Side-chain edits to a minibinder against a DUF4402 protein

A tryptophan on one strand of the target, a DUF4402 domain-containing protein from Fodinibius, lies against a helix of the 73-residue minibinder examined here. Nearby, a binder strand pairs with a target strand. All structures and binding outcomes below are computed, and none has been measured.

Target sequence: MTSILNTIKTGSLPFWALLLVLLFPCYSNGQFIDLTLEISPRISAQTEQFLDFGTITTNSGQKTIEFGSPDMGIFSITALENQTLLLQIDMPAELRHNDPSVTDVVPISLFSRYGYSRQNFQESLPLQNEIGNIRVEPNPAPSPWNTLYLFIYGSVNIGNISDGMYSSNISLNVEYI

Starting binder sequence: NGVDEGGRKRSLTFNLKPPESPEALAEMLEAELAEVEAALDSEDPLERSWAREQRAELLERLREVRREIAAQQ

Co-folded model of the target and the binder:
């Protein structure tokens, strides 16, 4: 397209270069099928039941909250029916004292299972390596939203540490795939 | 708020222990309710549907916590 080059004067840019510049932002935004998909449907989650090992007393040894215990952690995830979620849980390795000047920690070992009913938690499946592809089941009600449950349980080891309140967090990373 | 806001991934952080008091739990639920109520006016029907269902659940939980607070006074 030599005629395009001839129409560009002191600007020194050939018309083809101007097309490339215009196309280049469009090509950079050509990955923007992802940008138009950035408005993904909601994924929300709630704590249904906290995982609480209670007040920590020094040299108490191992304290275990078993799967199915009334004290196990229960978390719910609400997402679109018939979609698949990539779910990944970052488990803490330790609980930390509420007083930041206390450097003592409580080692913790947690496990996870997932299911579709809080009442029928025994039908849950282990989330091996704290990651998995989990389908959100169809909702028999007219709502397009359905719920998935996470059950968190495990043990702490309480050695020679300061008495007090120890806590930590889990991070749940989730996306539609 | 998650760390990844690219629209494909969401990070959610959960405290393992409950808030220290039912008043603190109520404040937490009220903050969640405010976010949900903002979505009731969304132009996206899926957002409004989500917001209606979440609002109903949060209000029921709030009623229970507020009943507990009143019983302690």
């Amino acid at each position: 397209m030599t005629s395009i080059l001839n129409t560009i004067k002191t600007g020194s840019l050939p018309f083809w270069a101007l097309l490339l510049v215009l196309l280049f932002p469009c090509y950079s935004n050509g990955q923007f099928i992802d940008l138009t998909l950035e408005i993904s449907p909601r994924i929300s989650a709630q704590t249904e039941q906290f995982l609480d090992f209670g007040t920590i007393t020094t040299n108490s040894g191992q304290k275990t909250i078993e799967f199915g215990s009334p004290d196990m952690g229960i978390f719910s995830i609400t997402a679109l029916e018939n979609q698949t979620l990539l779910l990944q849980i970052d488990m803490p390795a330790e609980l930390r004292h509420n007083d930041p000047s206390v450097t003592d920690v409580v080692p913790i070992s947690l496990f996870s299972r997932y299911g579709y009913s809080r009442q029928n938690f025994q039908e849950s499946l282990p989330l091996q390596n704290e990651i998995g592809n989990i389908r959100v089941e169809p909702n028999p009600a007219p709502s397009p939203w359905n719920t998935l449950y996470l059950f968190i349980y495990g043990s702490v080891n309480i050695g020679n540490i300061s008495d007090g309140m120890y806590s930590s967090n889990i991070s749940l990373n989730v996306e539609y795939i | 708020n998650g760390v990844d806001e690219g629209g494909r991934k969401r990070s959610l952080t959960f405290n393992l222990k409950p808030p220290e008091s039912p008043e603190a739990l109520a404040e937490m639920l009220e903050a969640e309710l405010a976010e949900v109520e903002a979505a009731l006016d969304s132009e996206d029907p899926l957002e409004r549907s989500w917001a209606r269902e979440q609002r109903a659940e949060l209000l029921e939980r709030l009623r229970e916590v507020r009943r507990e607070i009143a019983a302690q006074q």

The binder's pairing strand spans Lys9 to Phe14 and leads into a loop and two helices, the second of which meets target Trp145. Edits always refer to binder residues, and each design is built from, and compared with, the best design so far.

The first design, Leu12Phe with Ala39Phe, is predicted to bind more tightly than the start. On the strand, Leu12 packs only against target Leu172, whereas Phe12 keeps the backbone pairing and also reaches Ile43, Ser44, Ala45 and Val174. In the first helix, Phe39 rests against target Arg42, which alanine only grazes. The larger rings probably cover more surface, though their shares of the gain cannot be separated. Both edits are carried forward.

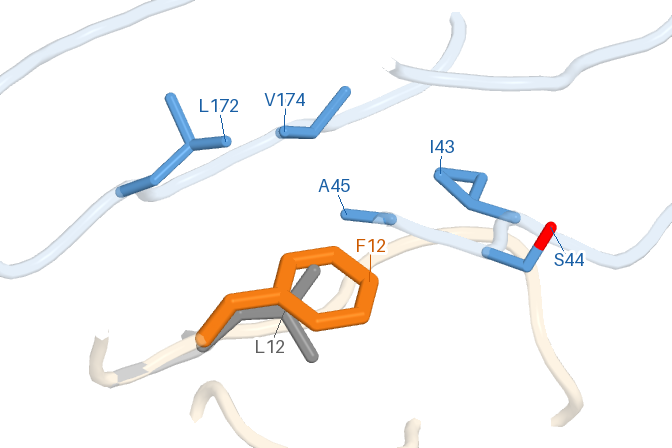
Leu12Phe beside target Ile43, Ser44, Ala45, Leu172 and Val174, with the old side chain gray, the new one orange and target residues blue. In every panel, a dashed line is a polar contact in that particular model; the text follows the consensus of the predictions, so the two can differ.

With Lys9His and Leu46Phe, predicted binding is weaker. Position 9 trades target Glu175 for Asn173. In the second helix, Leu46 touches target Ile39, Leu80 and Trp145, but phenylalanine retains only Leu80, suggesting that a flat ring fits here less well than a branched chain.

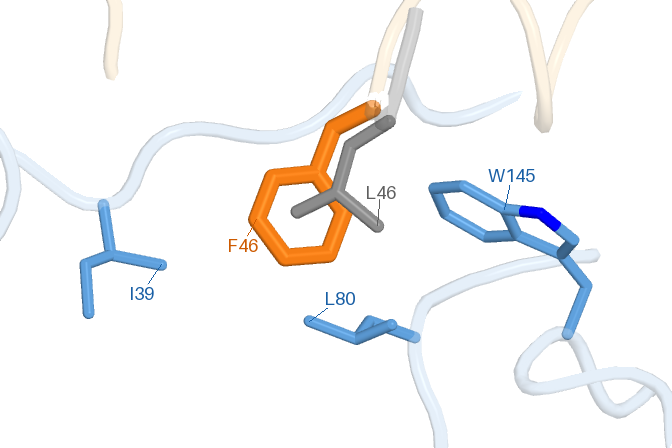
Leu46Phe with target Ile39, Leu80 and Trp145.

Leu16Glu with Pro19Glu is predicted to bind much more weakly, and the binder shifts on the target. In the loop, Leu16 packs against target Leu51 and Ser168 and forms backbone hydrogen bonds with both, while Pro19 lies on Phe50. The glutamates keep almost none of this, plausibly because carboxylates favor water over nonpolar surfaces.

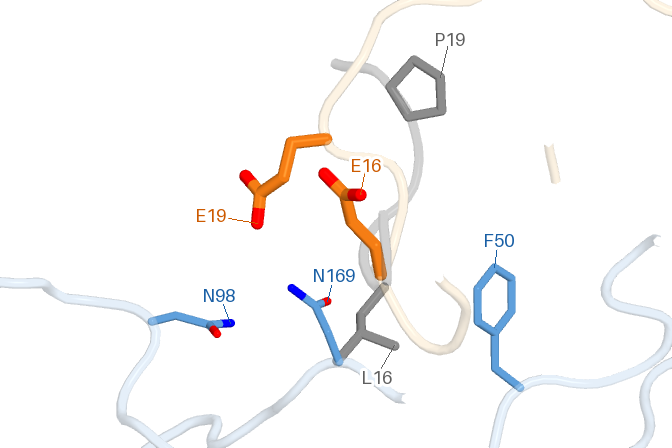
Leu16Glu and Pro19Glu near target Phe50, Asn98 and Asn169, with the old binder laid onto the new pose.

Asn15Pro and Lys17Arg together give tighter predicted binding. In the best design so far, Lys17 only packs against target Ser167. Arg17 adds a salt bridge to Asp52, a hydrogen bond to the Gly54 backbone and packing against Met165, as suits its broad, charged guanidinium group. Position 15 makes little contact either way, although proline may stiffen the backbone. Both edits are kept, and this becomes the best design so far.

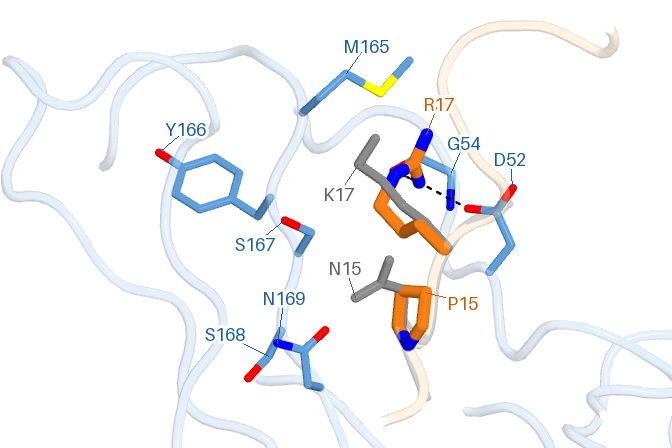
Lys17Arg and Asn15Pro with target Asp52, Gly54 and Met165 through Asn169.

Leu16Lys with Arg61Ile is predicted to bind far more weakly, and no reliable placement of the binder emerges. Lysine replaces a leucine nestled against target Leu51 and Ile170. In the second helix, isoleucine replaces an arginine that packs on target Gln46, bonds to the Thr47 backbone and forms a salt bridge with Glu48. Either chemical mismatch could be responsible.

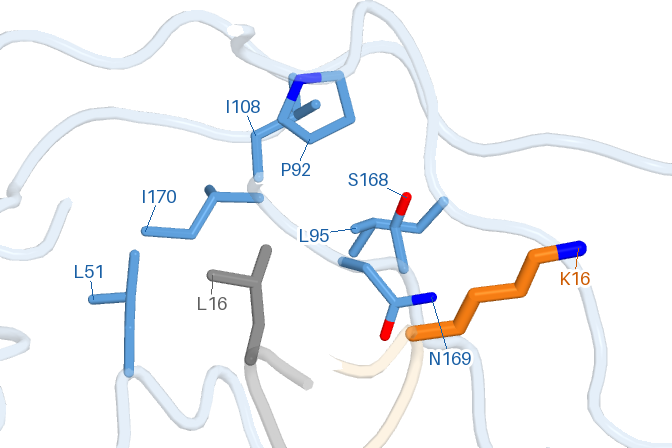
Leu16Lys among target Leu51, Pro92, Leu95, Ile108 and Ile170, with the variant laid onto the earlier design's pose.

Predicted binding also falls sharply with Glu53Leu and Arg61Phe, both in the second helix. Leu53 still touches target Trp145 but cannot make the glutamate's hydrogen bond to Ser143. Phe61 merely brushes Thr47 and loses the salt bridge to Glu48. Nonpolar side chains appear to be poor replacements for these polar links.

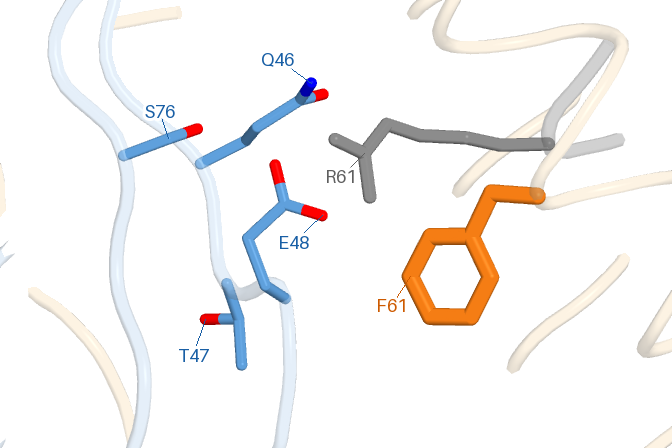
Arg61Phe with target Gln46, Thr47, Glu48 and Ser76.

The design carrying Phe14Glu and Leu16Tyr is predicted to bind much more weakly, with no dependable model of the complex. Phe14 ordinarily sits against target Ala45, Gln46, Phe75, Ile170 and Leu172, a largely hydrophobic patch where a charge would probably be costly. Tyrosine may also be too bulky for the space that Leu16 occupies.

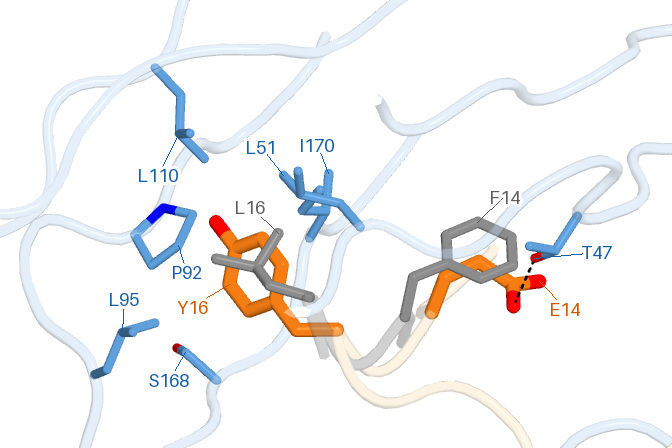
Leu16Tyr and Phe14Glu with target Thr47, Leu51, Leu95, Leu110 and Ile170.

Glu20Asp with Arg61Lys leaves predicted binding about the same. Loop position 20 has no lasting target contact in either form. Lys61 gives up the bond to the Thr47 backbone but hydrogen-bonds to target Gln46 and preserves the Glu48 salt bridge, suggesting that either long, positive side chain can serve. The edits are not kept.

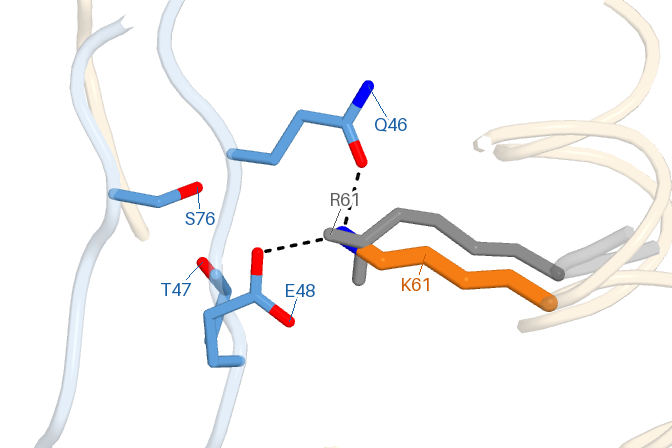
Arg61Lys with target Gln46, Thr47, Glu48 and Ser76.

Pairing Glu20Asp with Glu64Ala likewise makes little difference to the prediction. Neither the loop residue nor position 64 in the second helix holds the target steadily, before or after. The best design so far stands.

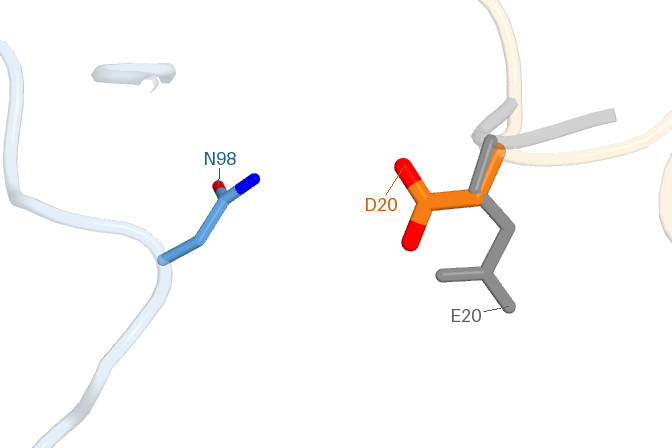
Glu20Asp with target Asn98.

Thr13Asp with Leu16Val is predicted to bind more weakly. On the strand, Asp13 stays against target Asn169 and adds a hydrogen bond to Ser171. Val16 gains Phe53 and Leu95 but loses both packing and backbone pairing with Leu51. Binder Phe14 also loses Gln46 and Ile170, and Arg17 its salt bridge, so the shorter valine may pull neighboring residues out of place.

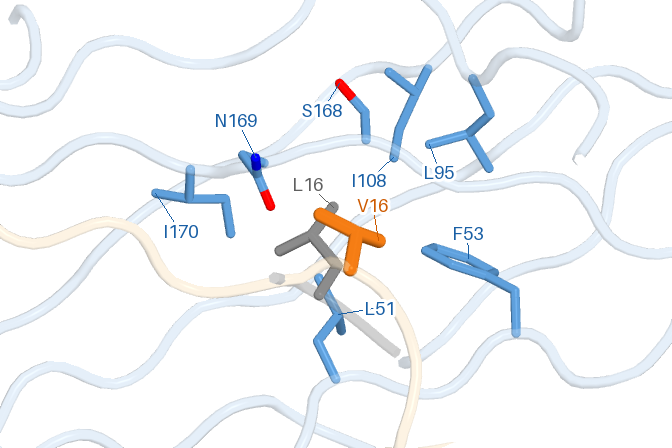
Leu16Val with target Leu51, Phe53, Leu95, Ser168 and Ile170.

Much weaker binding is predicted for Arg17Asn with Pro18Val. Asn17 bonds to the backbone of target Tyr166 and Ser168, but the arginine's links to Asp52, Gly54 and Met165 disappear. Val18 touches Phe50 and Asp52 just as proline does. Lost charge and reach at position 17 are a likely cause, although a looser loop could contribute.

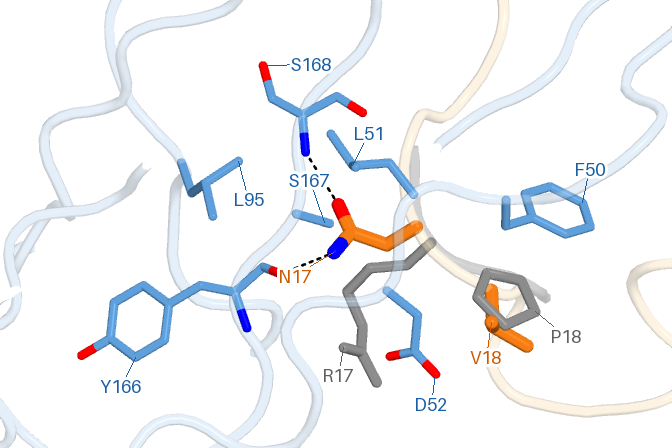
Arg17Asn and Pro18Val with target Phe50, Asp52, Tyr166, Ser167 and Ser168.

For Arg10Lys with Ser49Arg, the model again predicts a large weakening. On the strand, Lys10 keeps the backbone pairing with target Val174 but loses the arginine's packing and hydrogen bond at Ile43. In the second helix, Arg49 contacts target Pro142, Ser143 and Pro144 in place of the serine's hydrogen bond to Trp145. Binder Glu53 also comes off Trp145, hinting that the long arginine unsettles this helix.

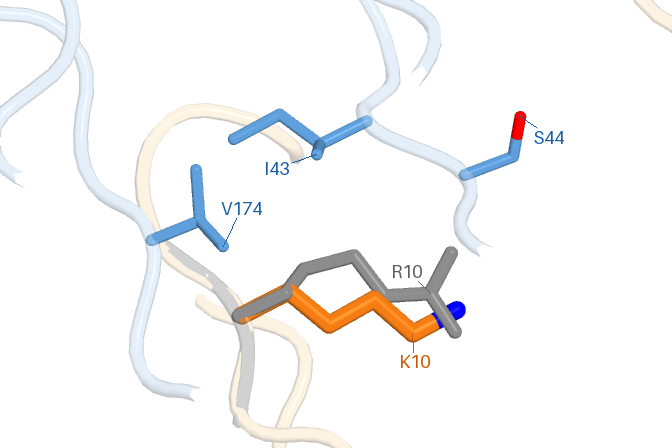
Arg10Lys with target Ile43, Ser44 and Val174.

Phe12Leu with Arg17Pro is predicted to bind far more weakly. The restored leucine packs only on target Ala45 and Leu172, and Pro17 retains only Ser167. Binder Leu16 also loses its backbone bond with Leu51, perhaps because proline constrains the loop. Both positions give up contacts, so neither can be singled out.

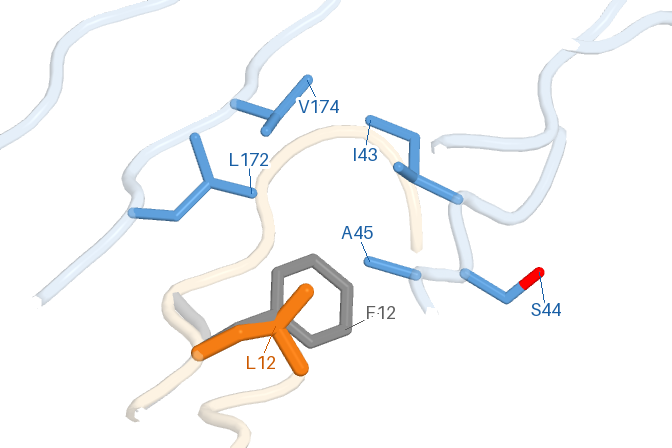
Phe12Leu with target Ile43, Ser44, Ala45, Leu172 and Val174.

Combining Phe12Glu with Glu32Met weakens predicted binding. Glu12 maintains the backbone pairing with target Leu172 but none of the ring's packing, consistent with a preference for a large nonpolar group. In the first helix, Met32 touches target Gln46 without the glutamate's hydrogen bond.

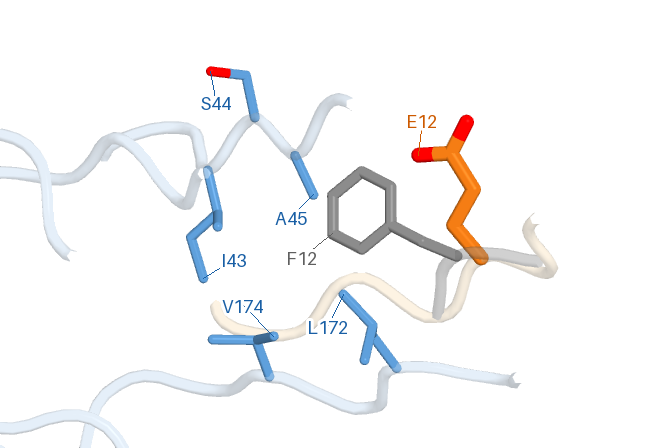
Phe12Glu with target Ile43, Ser44, Ala45, Leu172 and Val174.

Phe14Trp with Leu29Ser is predicted to bind much more weakly. Trp14 touches the same target residues as phenylalanine, and Ser29 in the first helix loses only a glancing contact with Gln46, so the contacts do not explain the size of the drop. Crowding by the larger ring or poorer packing within the binder is possible.

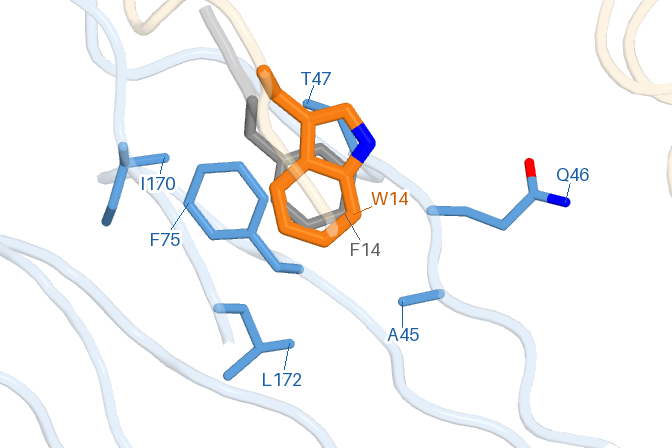
Phe14Trp with target Ala45, Gln46, Phe75, Ile170 and Leu172.

Glu32Asp with Glu53Lys gives weaker predicted binding. The shorter Asp32 no longer reaches target Gln46. Lys53 packs against Thr78 and Trp145 but lacks the bond to Ser143. Each edit thus removes a hydrogen bond, which may account for the loss.

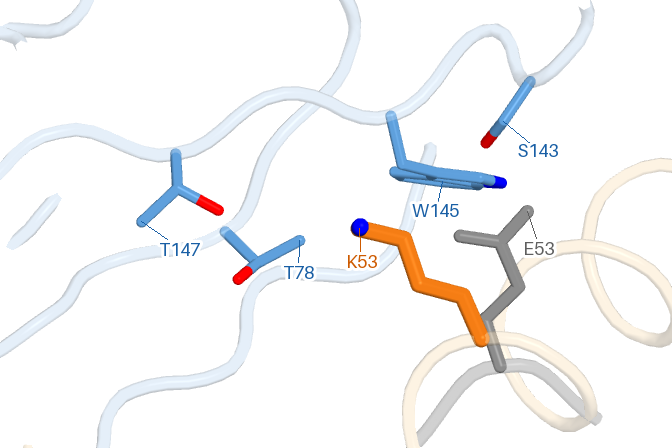
Glu53Lys with target Thr78, Ser143, Trp145 and Thr147.

The best design overall carries Leu12Phe, Asn15Pro, Lys17Arg and Ala39Phe. It is predicted to bind much more tightly than the start, with a confidently modelled interface.

Final binder sequence: NGVDEGGRKRSFTFPLRPPESPEALAEMLEAELAEVEAFLDSEDPLERSWAREQRAELLERLREVRREIAAQQ

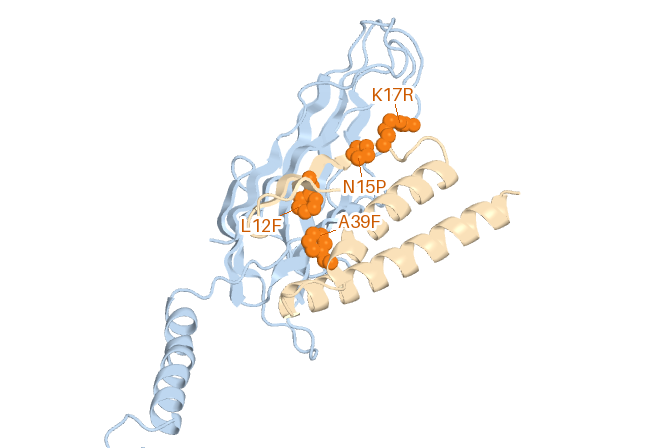
The whole final complex, with the target pale blue, the binder pale orange and side chains that differ from the start as orange spheres.

Because all edits came in pairs, preferences at single positions remain inferences. The predictions favor a binder strand paired along target Ser168 to Tyr176, with phenylalanines at binder positions 12 and 14 covering the hydrophobic surface around target Leu172. In the following loop they favor leucine at 16 against target Leu51 and Ile170, arginine at 17 reaching Asp52, and prolines at 18 and 19 on Phe50. The proline at 15 and the phenylalanine at 39, against target Arg42, belong to the favored combination.

Elsewhere, the predictions favor binder Arg10 at target Ile43, Glu32 at Gln46, arginine or lysine at 61 opposite Glu48, and Leu46, Ser49 and Glu53 around Trp145. Positions 20 and 64 tolerate the edits tried. The changes to avoid, on these predictions, are charges at 12, 14 or 16, larger rings at 14, 16 or 46, shorter side chains at 16, 17 or 32, and nonpolar replacements at 53 or 61.